The target was the methylated-DNA-[protein]-cysteine S-methyltransferase DNA binding domain-containing protein from Alteromonas.

Target sequence: MNWEDTLIKIQNDVPPGKVTTYKEIALWAFGNPMGTQAVTAMLKAAVSAEPTNALLTNRVIPESGKLADPNGQVSQLLDEGVPMHNGVVDMKRASIVRF

Starting minibinder, 94 residues: DLGLEIYYKMEEIYRKYRDLVKERDFMQVFAGISAGLKVDYDDEEGFMMIVNSLAKAMVKLPLEVQEEIVKMLKDVGHNPRFIKELEEELRKLN

Predicted complex (target, then binder):
Amino acid sequence: MNWEDTLIKIQNDVPPGKVTTYKEIALWAFGNPMGTQAVTAMLKAAVSAEPTNALLTNRVIPESGKLADPNGQVSQLLDEGVPMHNGVVDMKRASIVRF
Amino acid sequence: DLGLEIYYKMEEIYRKYRDLVKERDFMQVFAGISAGLKVDYDDEEGFMMIVNSLAKAMVKLPLEVQEEIVKMLKDVGHNPRFIKELEEELRKLN
Repeated sequence: MNWEDTLIKIQNDVPPGKVTTYKEIALWAFGNPMGTQAVTAMLKAAVSAEPTNALLTNRVIPESGKLADPNGQVSQLLDEGVPMHNGVVDMKRASIVRF
Repeated sequence: DLGLEIYYKMEEIYRKYRDLVKERDFMQVFAGISAGLKVDYDDEEGFMMIVNSLAKAMVKLPLEVQEEIVKMLKDVGHNPRFIKELEEELRKLN
């Protein structure tokens, strides 16, 4: 259950200005869209081990686009040019990576 | 954070038993346990679908691994109703 492989996937496929979803990571890592809470726990573990991992995990968002991650996610995604309004990603305009 | 604690405990169990289990099977169990943390317990159909899916994944593991996972869920304070239904399904499938 290695979060390092997931971070490498984000680094390679989800550059600044793009985002992906917990559902897409769950499908890729577990083969199961029901795995989104497991992805959440795994990414939290990654940031806990090394806070700079948030630079990658901040590009993973919920399907609703509503951001609640306290790791400076909103500020980072705004700086990267992700379209959003009041902390909610505009899911129709955002560049969303599917795996 | 109960989800994060479960992640660390599942990693401990996986490390102990990695020669006896496939990582993919163990990851499916972790996914089901984590989904059970956020299920709407008033949605009986959705709740039982998660329990049944988890039980089917768990029976692929050796019985001693299944028992250690259930004990861990009780120790970390996962939902008692979820655990009860899971144990009942495991008895049916084993």

All structures and binding outcomes here were computed predictions, not laboratory measurements.

The first mutant changed the binder's Met27 to Asn and Ala31 to Ser, for a large predicted loss against the starting design, which remained the incumbent. Both original side chains lay against target Phe30, and the mutant could not be placed reliably on the target. Two polar groups probably made poor partners for that aromatic ring.

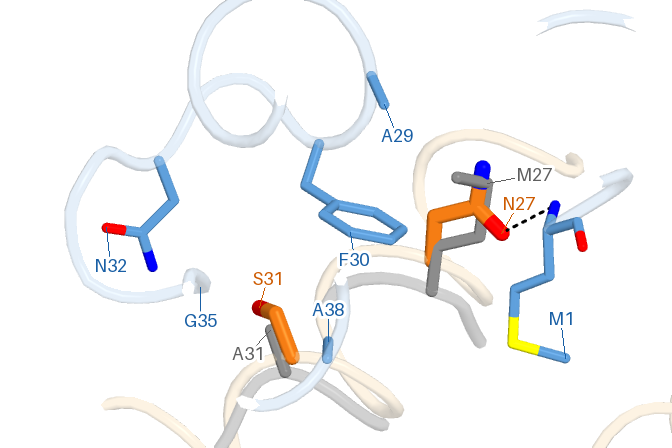
Met27 to Asn and Ala31 to Ser near target Met1, Phe30 and Gly35, with old side chains gray, new ones orange and target residues blue. The close-ups each come from a single predicted structure, whose polar contacts are dashed; only those that persist from model to model count as bonds in the text.

Phe26 to Gln with Lys38 to Arg was predicted to weaken binding greatly. The new residues still reached target Met1 and Gln37, respectively, but binder Tyr7 left target Trp3 and binder Glu23 lost its hydrogen bond to the target's Met1 backbone. Glutamine may have supported this nonpolar patch less well than a ring, though the edits were not separated.

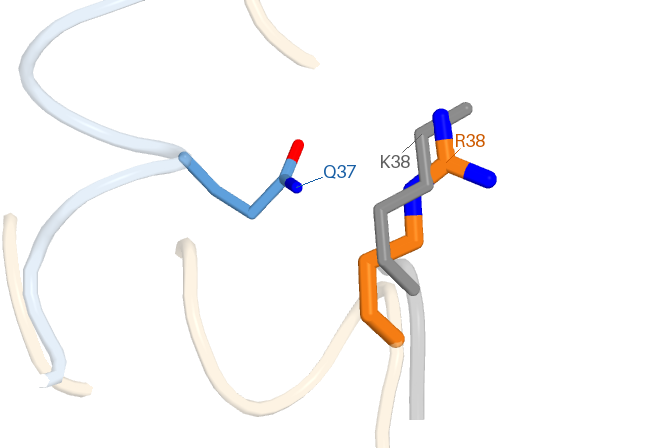
Lys38 to Arg beside target Gln37.

Predicted affinity fell with the binder edits Phe30 to Val and Lys38 to Arg. The phenylalanine had spanned target Met1, Phe30 and Ala38, whereas valine reached only Phe30. Binder Leu4 and Tyr7 picked up target Ala41, but Tyr7 lost target Trp3 and binder Gln28 lost its hydrogen bond. Valine was perhaps too small, although the arginine could also have contributed.

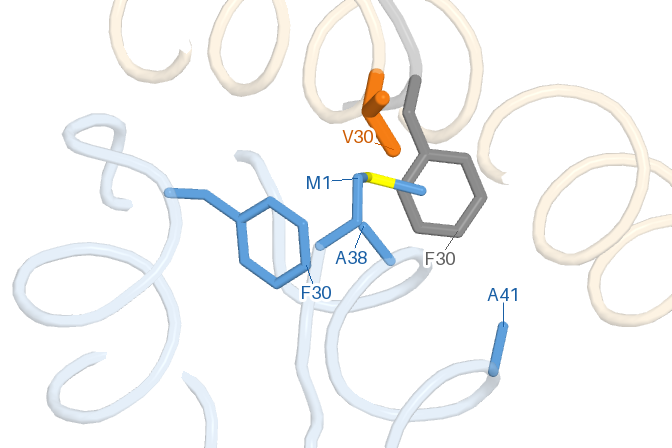
Binder Phe30 to Val among target Met1, Phe30, Ala38 and Ala41.

Tyr7 to His with Met27 to Ile was expected to reduce affinity sharply. The tyrosine, on the binder's first helix, had nestled among target Met1, Trp3, Met42 and Ala45 and hydrogen-bonded to the Met1 backbone. No dependable complex emerged for the mutant, plausibly because the smaller, more polar histidine could not fill that hydrophobic site.

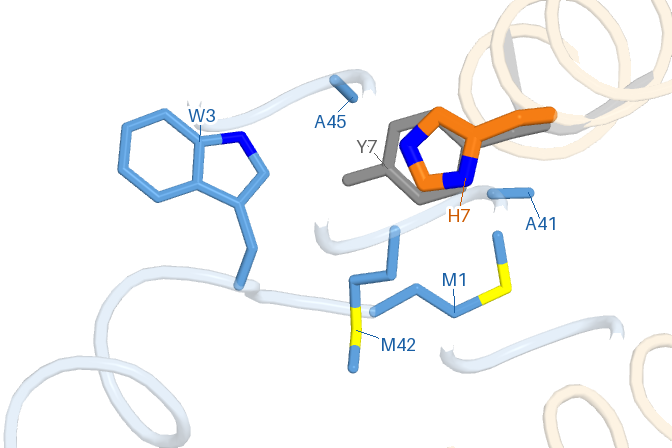
Tyr7 to His, overlaid on the incumbent's pose, with target Met1, Trp3, Met42 and Ala45.

Pairing Phe26 to Ile with Gln28 to Phe gave a predicted loss. Isoleucine kept the contact with target Met1, while position 28 traded a hydrogen bond to the backbone of target Phe30 for packing against that residue. The binder's own Phe30 lost touch with target Phe30, so the added ring may have rearranged the packing without improving it.

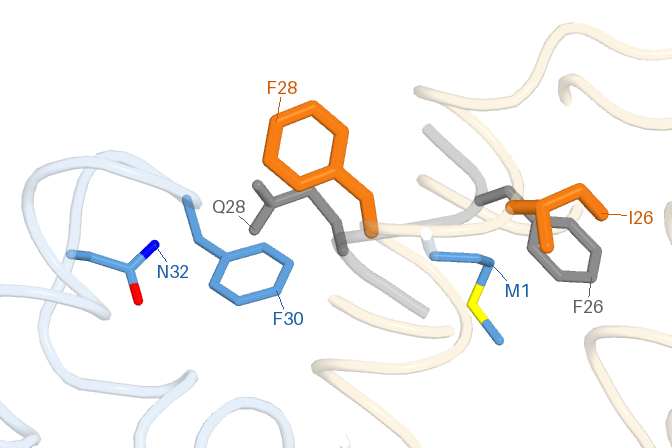
Gln28 to Phe and Phe26 to Ile near target Met1, Phe30 and Asn32.

Ala31 to Met was predicted to strengthen binding, and this mutant became the incumbent. Alanine, on the second helix, had touched only target Phe30; methionine extended to Asn32 and Gly35 in the adjoining target loop. Binder Phe30 also shifted from target Phe30 to Met42. The long, flexible side chain apparently covered unused surface, outweighing the loss of binder Glu23's hydrogen bond.

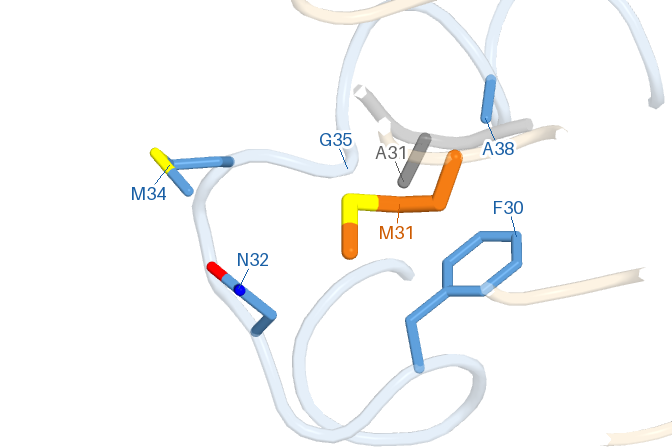
Ala31 to Met beside target Phe30, Asn32, Met34 and Gly35.

With Gln28 to Asn and Ala57 to Ser, predicted affinity fell. Asparagine, one carbon shorter, no longer made the hydrogen bond to the backbone of target Phe30, which may explain the decline. Position 57 had no lasting target contact in either form, so any effect there was probably indirect.

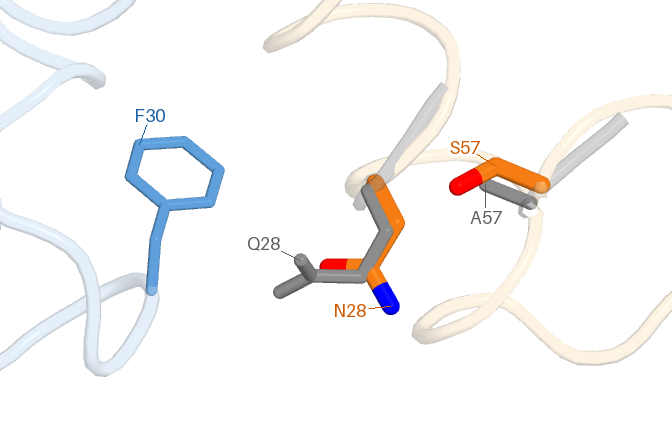
Gln28 to Asn and Ala57 to Ser, shown with target Phe30.

Met27 to Ala left predicted affinity about level and was not kept. Alanine gave up target Met1 but still met target Phe30, suggesting that most of the methionine side chain was dispensable.

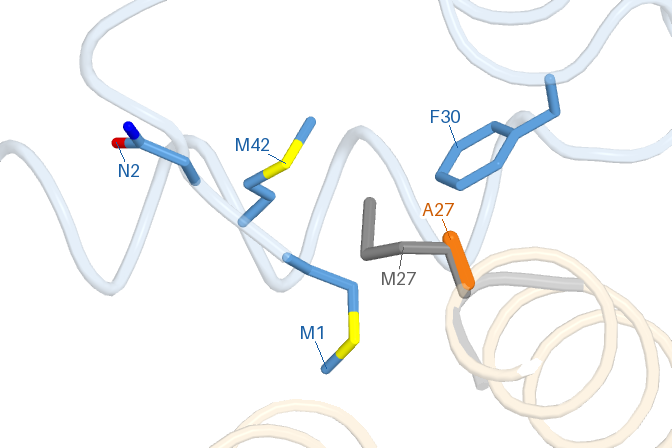
Met27 to Ala near target Met1, Phe30 and Met42.

Leu4 to Tyr brought a large predicted loss. Leucine had rested against Lys44 and Ala45 on a target helix, and with tyrosine the binder's placement became uncertain. The longer, rigid ring probably did not fit between the two helices.

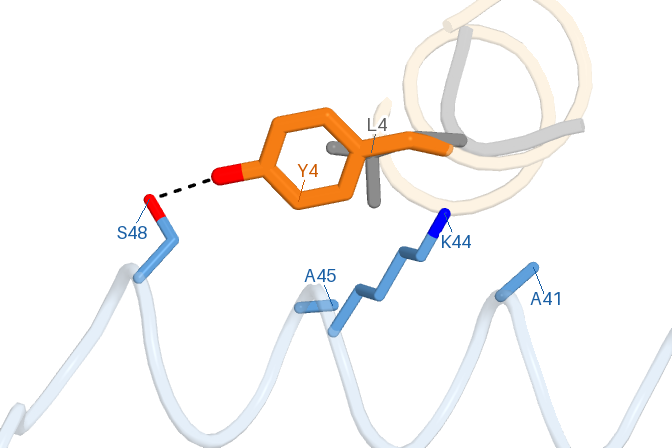
Leu4 to Tyr facing target Ala41, Lys44, Ala45 and Ser48.

Changing Met31 to Asn was predicted to weaken binding severely. Methionine had covered target Phe30, Asn32 and Gly35, whereas the mutant found no convincing bound arrangement. Since even alanine had supported a complex, asparagine's polarity was a likelier cause than its shorter reach alone.

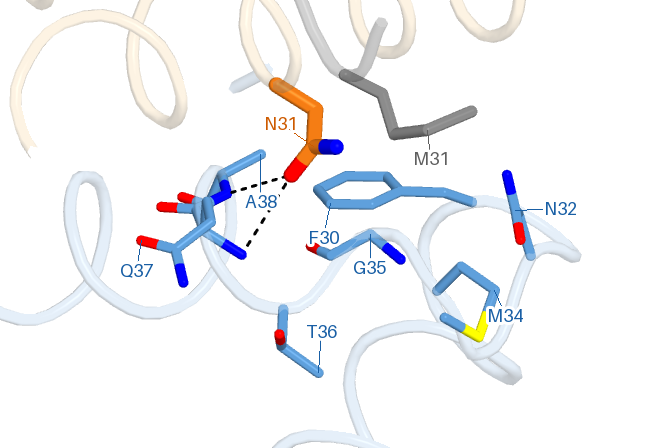
Met31 to Asn beside target Phe30, Asn32, Gly35 and Ala38.

Tyr8 to Phe together with Met27 to Gln was expected to reduce affinity greatly. Position 8 still touched target Ala45, and position 27 still touched target Met1 and Phe30; only the contact between binder Phe30 and target Met42 disappeared. The contacts did not explain so large a change, though a polar amide among nonpolar neighbours may have been costly.

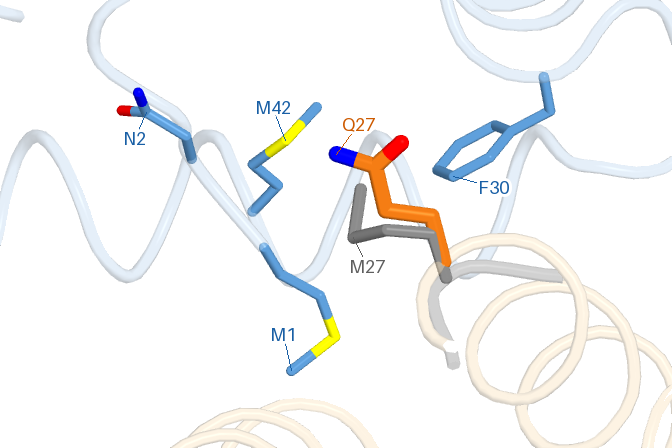
Met27 to Gln near target Met1, Phe30 and Met42.

Predicted affinity fell steeply for Tyr7 to Val with Met27 to Leu. Without the tyrosine against target Met1, Trp3, Met42 and Ala45, the binder again had no well-defined position. Because position 27 had tolerated alanine, the missing ring was the likelier cause, although Tyr7 was never edited alone.

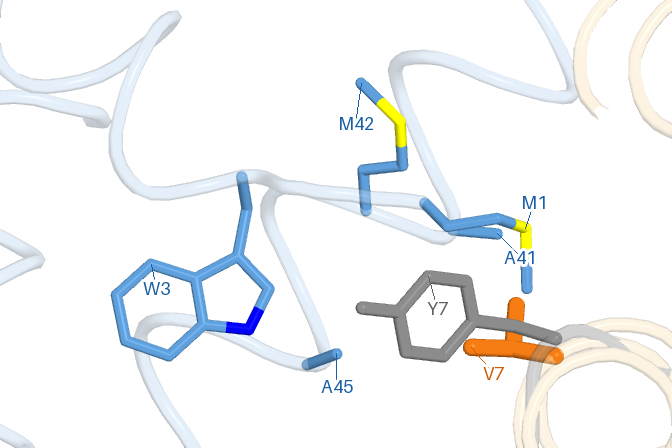
Tyr7 to Val, overlaid on the incumbent's pose, with target Met1, Trp3, Met42 and Ala45.

The mutant carrying Glu11 to Arg and Ile50 to Thr showed a large predicted loss. Glutamate had only grazed target Met1, while arginine lay against it and hydrogen-bonded to its backbone, to which binder Glu23 also bonded again. On the third helix, however, threonine lost isoleucine's contact with target Met34. That hydrophobic contact may have mattered more than the added hydrogen bonds, or the charge reversal may have carried its own cost.

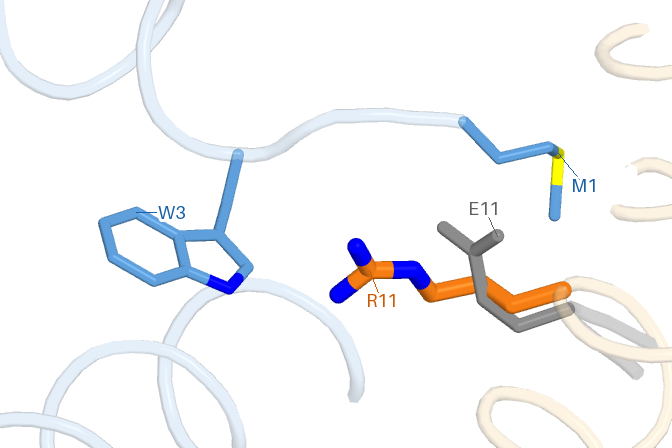
Glu11 to Arg beside target Met1 and Trp3.

Glu11 to Ser and Glu23 to Asp were together predicted to weaken binding greatly. Position 11 brushed target Met1 before and after, and position 23 lost only faint contacts with target Met1 and Asn2. These small differences left the outcome unexplained.

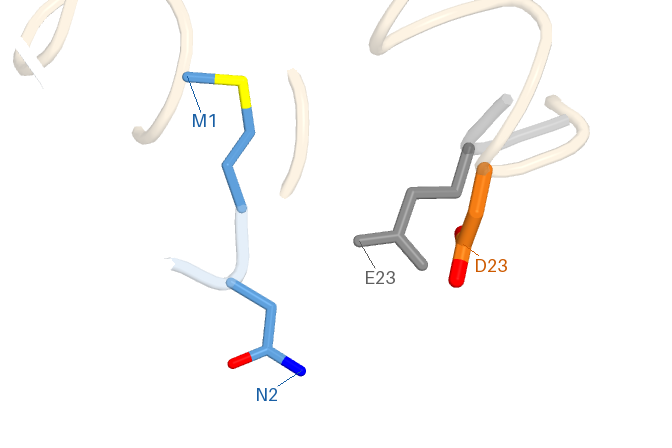
Glu23 to Asp near target Met1 and Asn2.

Gln28 to Met with Ile50 to Met was expected to enhance affinity, and both edits passed into the incumbent. Met28 gave up the backbone hydrogen bond and only skimmed target Phe30, while Met50 touched target Met34 more lightly than isoleucine had. Binder Glu23 regained its hydrogen bond to target Met1. Flexible nonpolar side chains may have suited these neighbours, but the contacts offered no clear explanation.

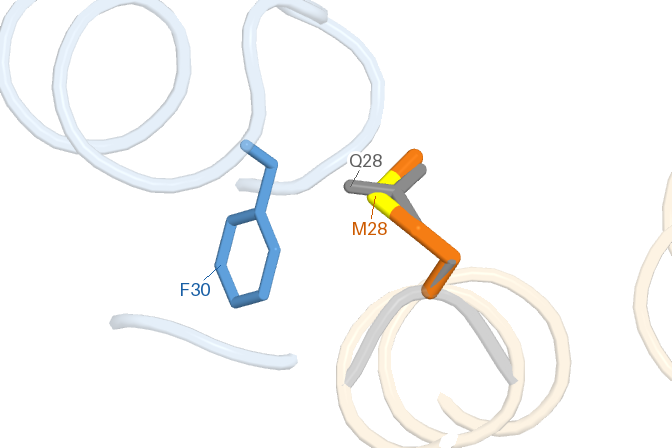
Gln28 to Met beside target Phe30.

With Met27 to Ala and Gly32 to Trp, predicted affinity rose, making this the new incumbent. Glycine had made no stable target contact, whereas tryptophan lay against target Met34. Ala27 kept only glancing contact with target Met1 and Phe30, and binder Glu23 lost its hydrogen bond. The alanine edit had been neutral in an earlier incumbent, so the gain probably came from tryptophan covering the target's methionine.

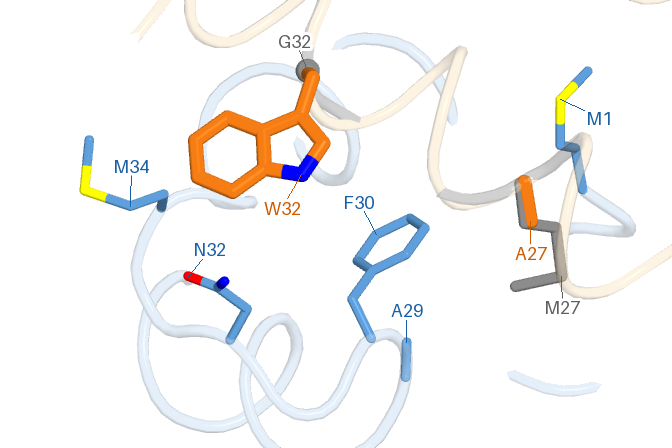
Met27 to Ala and Gly32 to Trp with target Met1, Phe30 and Met34.

Lys38 to Ser made no appreciable difference to predicted binding, and the incumbent stayed. Lysine had lain along target Gln37, which serine scarcely reached, suggesting that this contact contributed little.

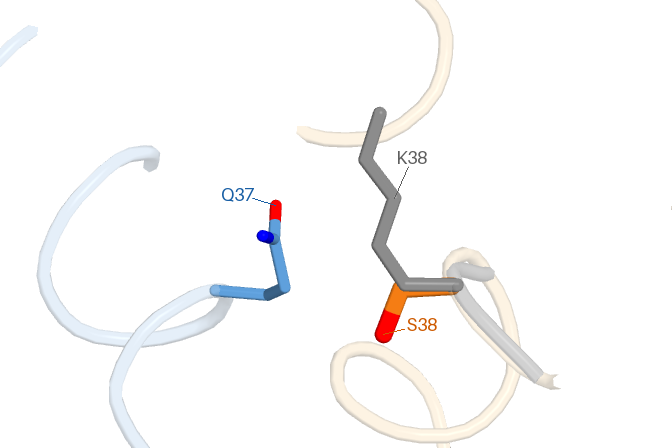
Lys38 to Ser beside target Gln37.

The best design overall carried Met27 to Ala, Gln28 to Met, Ala31 to Met, Gly32 to Trp and Ile50 to Met. It showed a large predicted gain over the start, with a confidently modelled interface.

Final sequence: DLGLEIYYKMEEIYRKYRDLVKERDFAMVFMWISAGLKVDYDDEEGFMMMVNSLAKAMVKLPLEVQEEIVKMLKDVGHNPRFIKELEEELRKLN

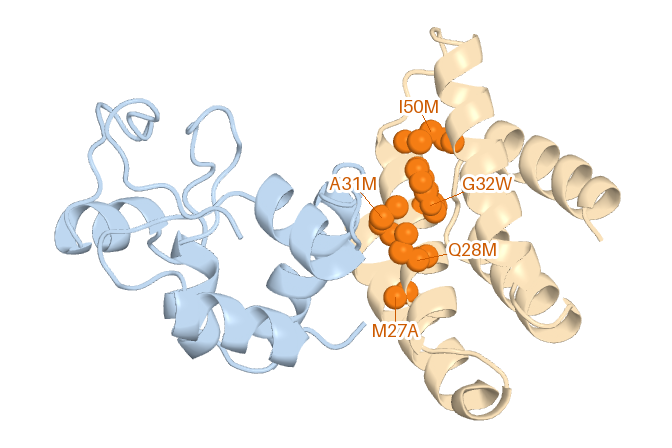
The whole final complex, with the target pale blue, the binder pale orange and side chains that differ from the start as orange spheres.

The predictions favored a largely nonpolar binder face covering two neighbouring regions of the target. In one, binder Tyr7 sat among target Met1, Trp3, Met42 and Ala45, supported by binder Phe26 and Phe30, while binder Leu4 fitted against target Lys44 and Ala45. Aromatic rings at 7, 26 and 30 appeared preferable, although each was replaced only alongside another edit. In the other region, target Phe30 and the loop through Gly35, the clearest preference was for a long, flexible, nonpolar side chain at binder position 31. Binder Met28 against target Phe30, and binder Trp32 and Met50 against target Met34, arrived in favorable pairs. The final model also held a salt bridge from binder Asp1 to target Lys44 and hydrogen bonds from binder Arg24 to the backbone of target Ala29 and Phe30, none of them tested by an edit.

Binder positions 27 and 38 tolerated alanine and serine, respectively. The predictions disfavored a bulky ring at 4 and a short polar residue at 31. On the less certain evidence of paired edits, they also argued against shrinking the aromatic residues, placing polar side chains at 27 or 50, and shortening both Glu11 and Glu23.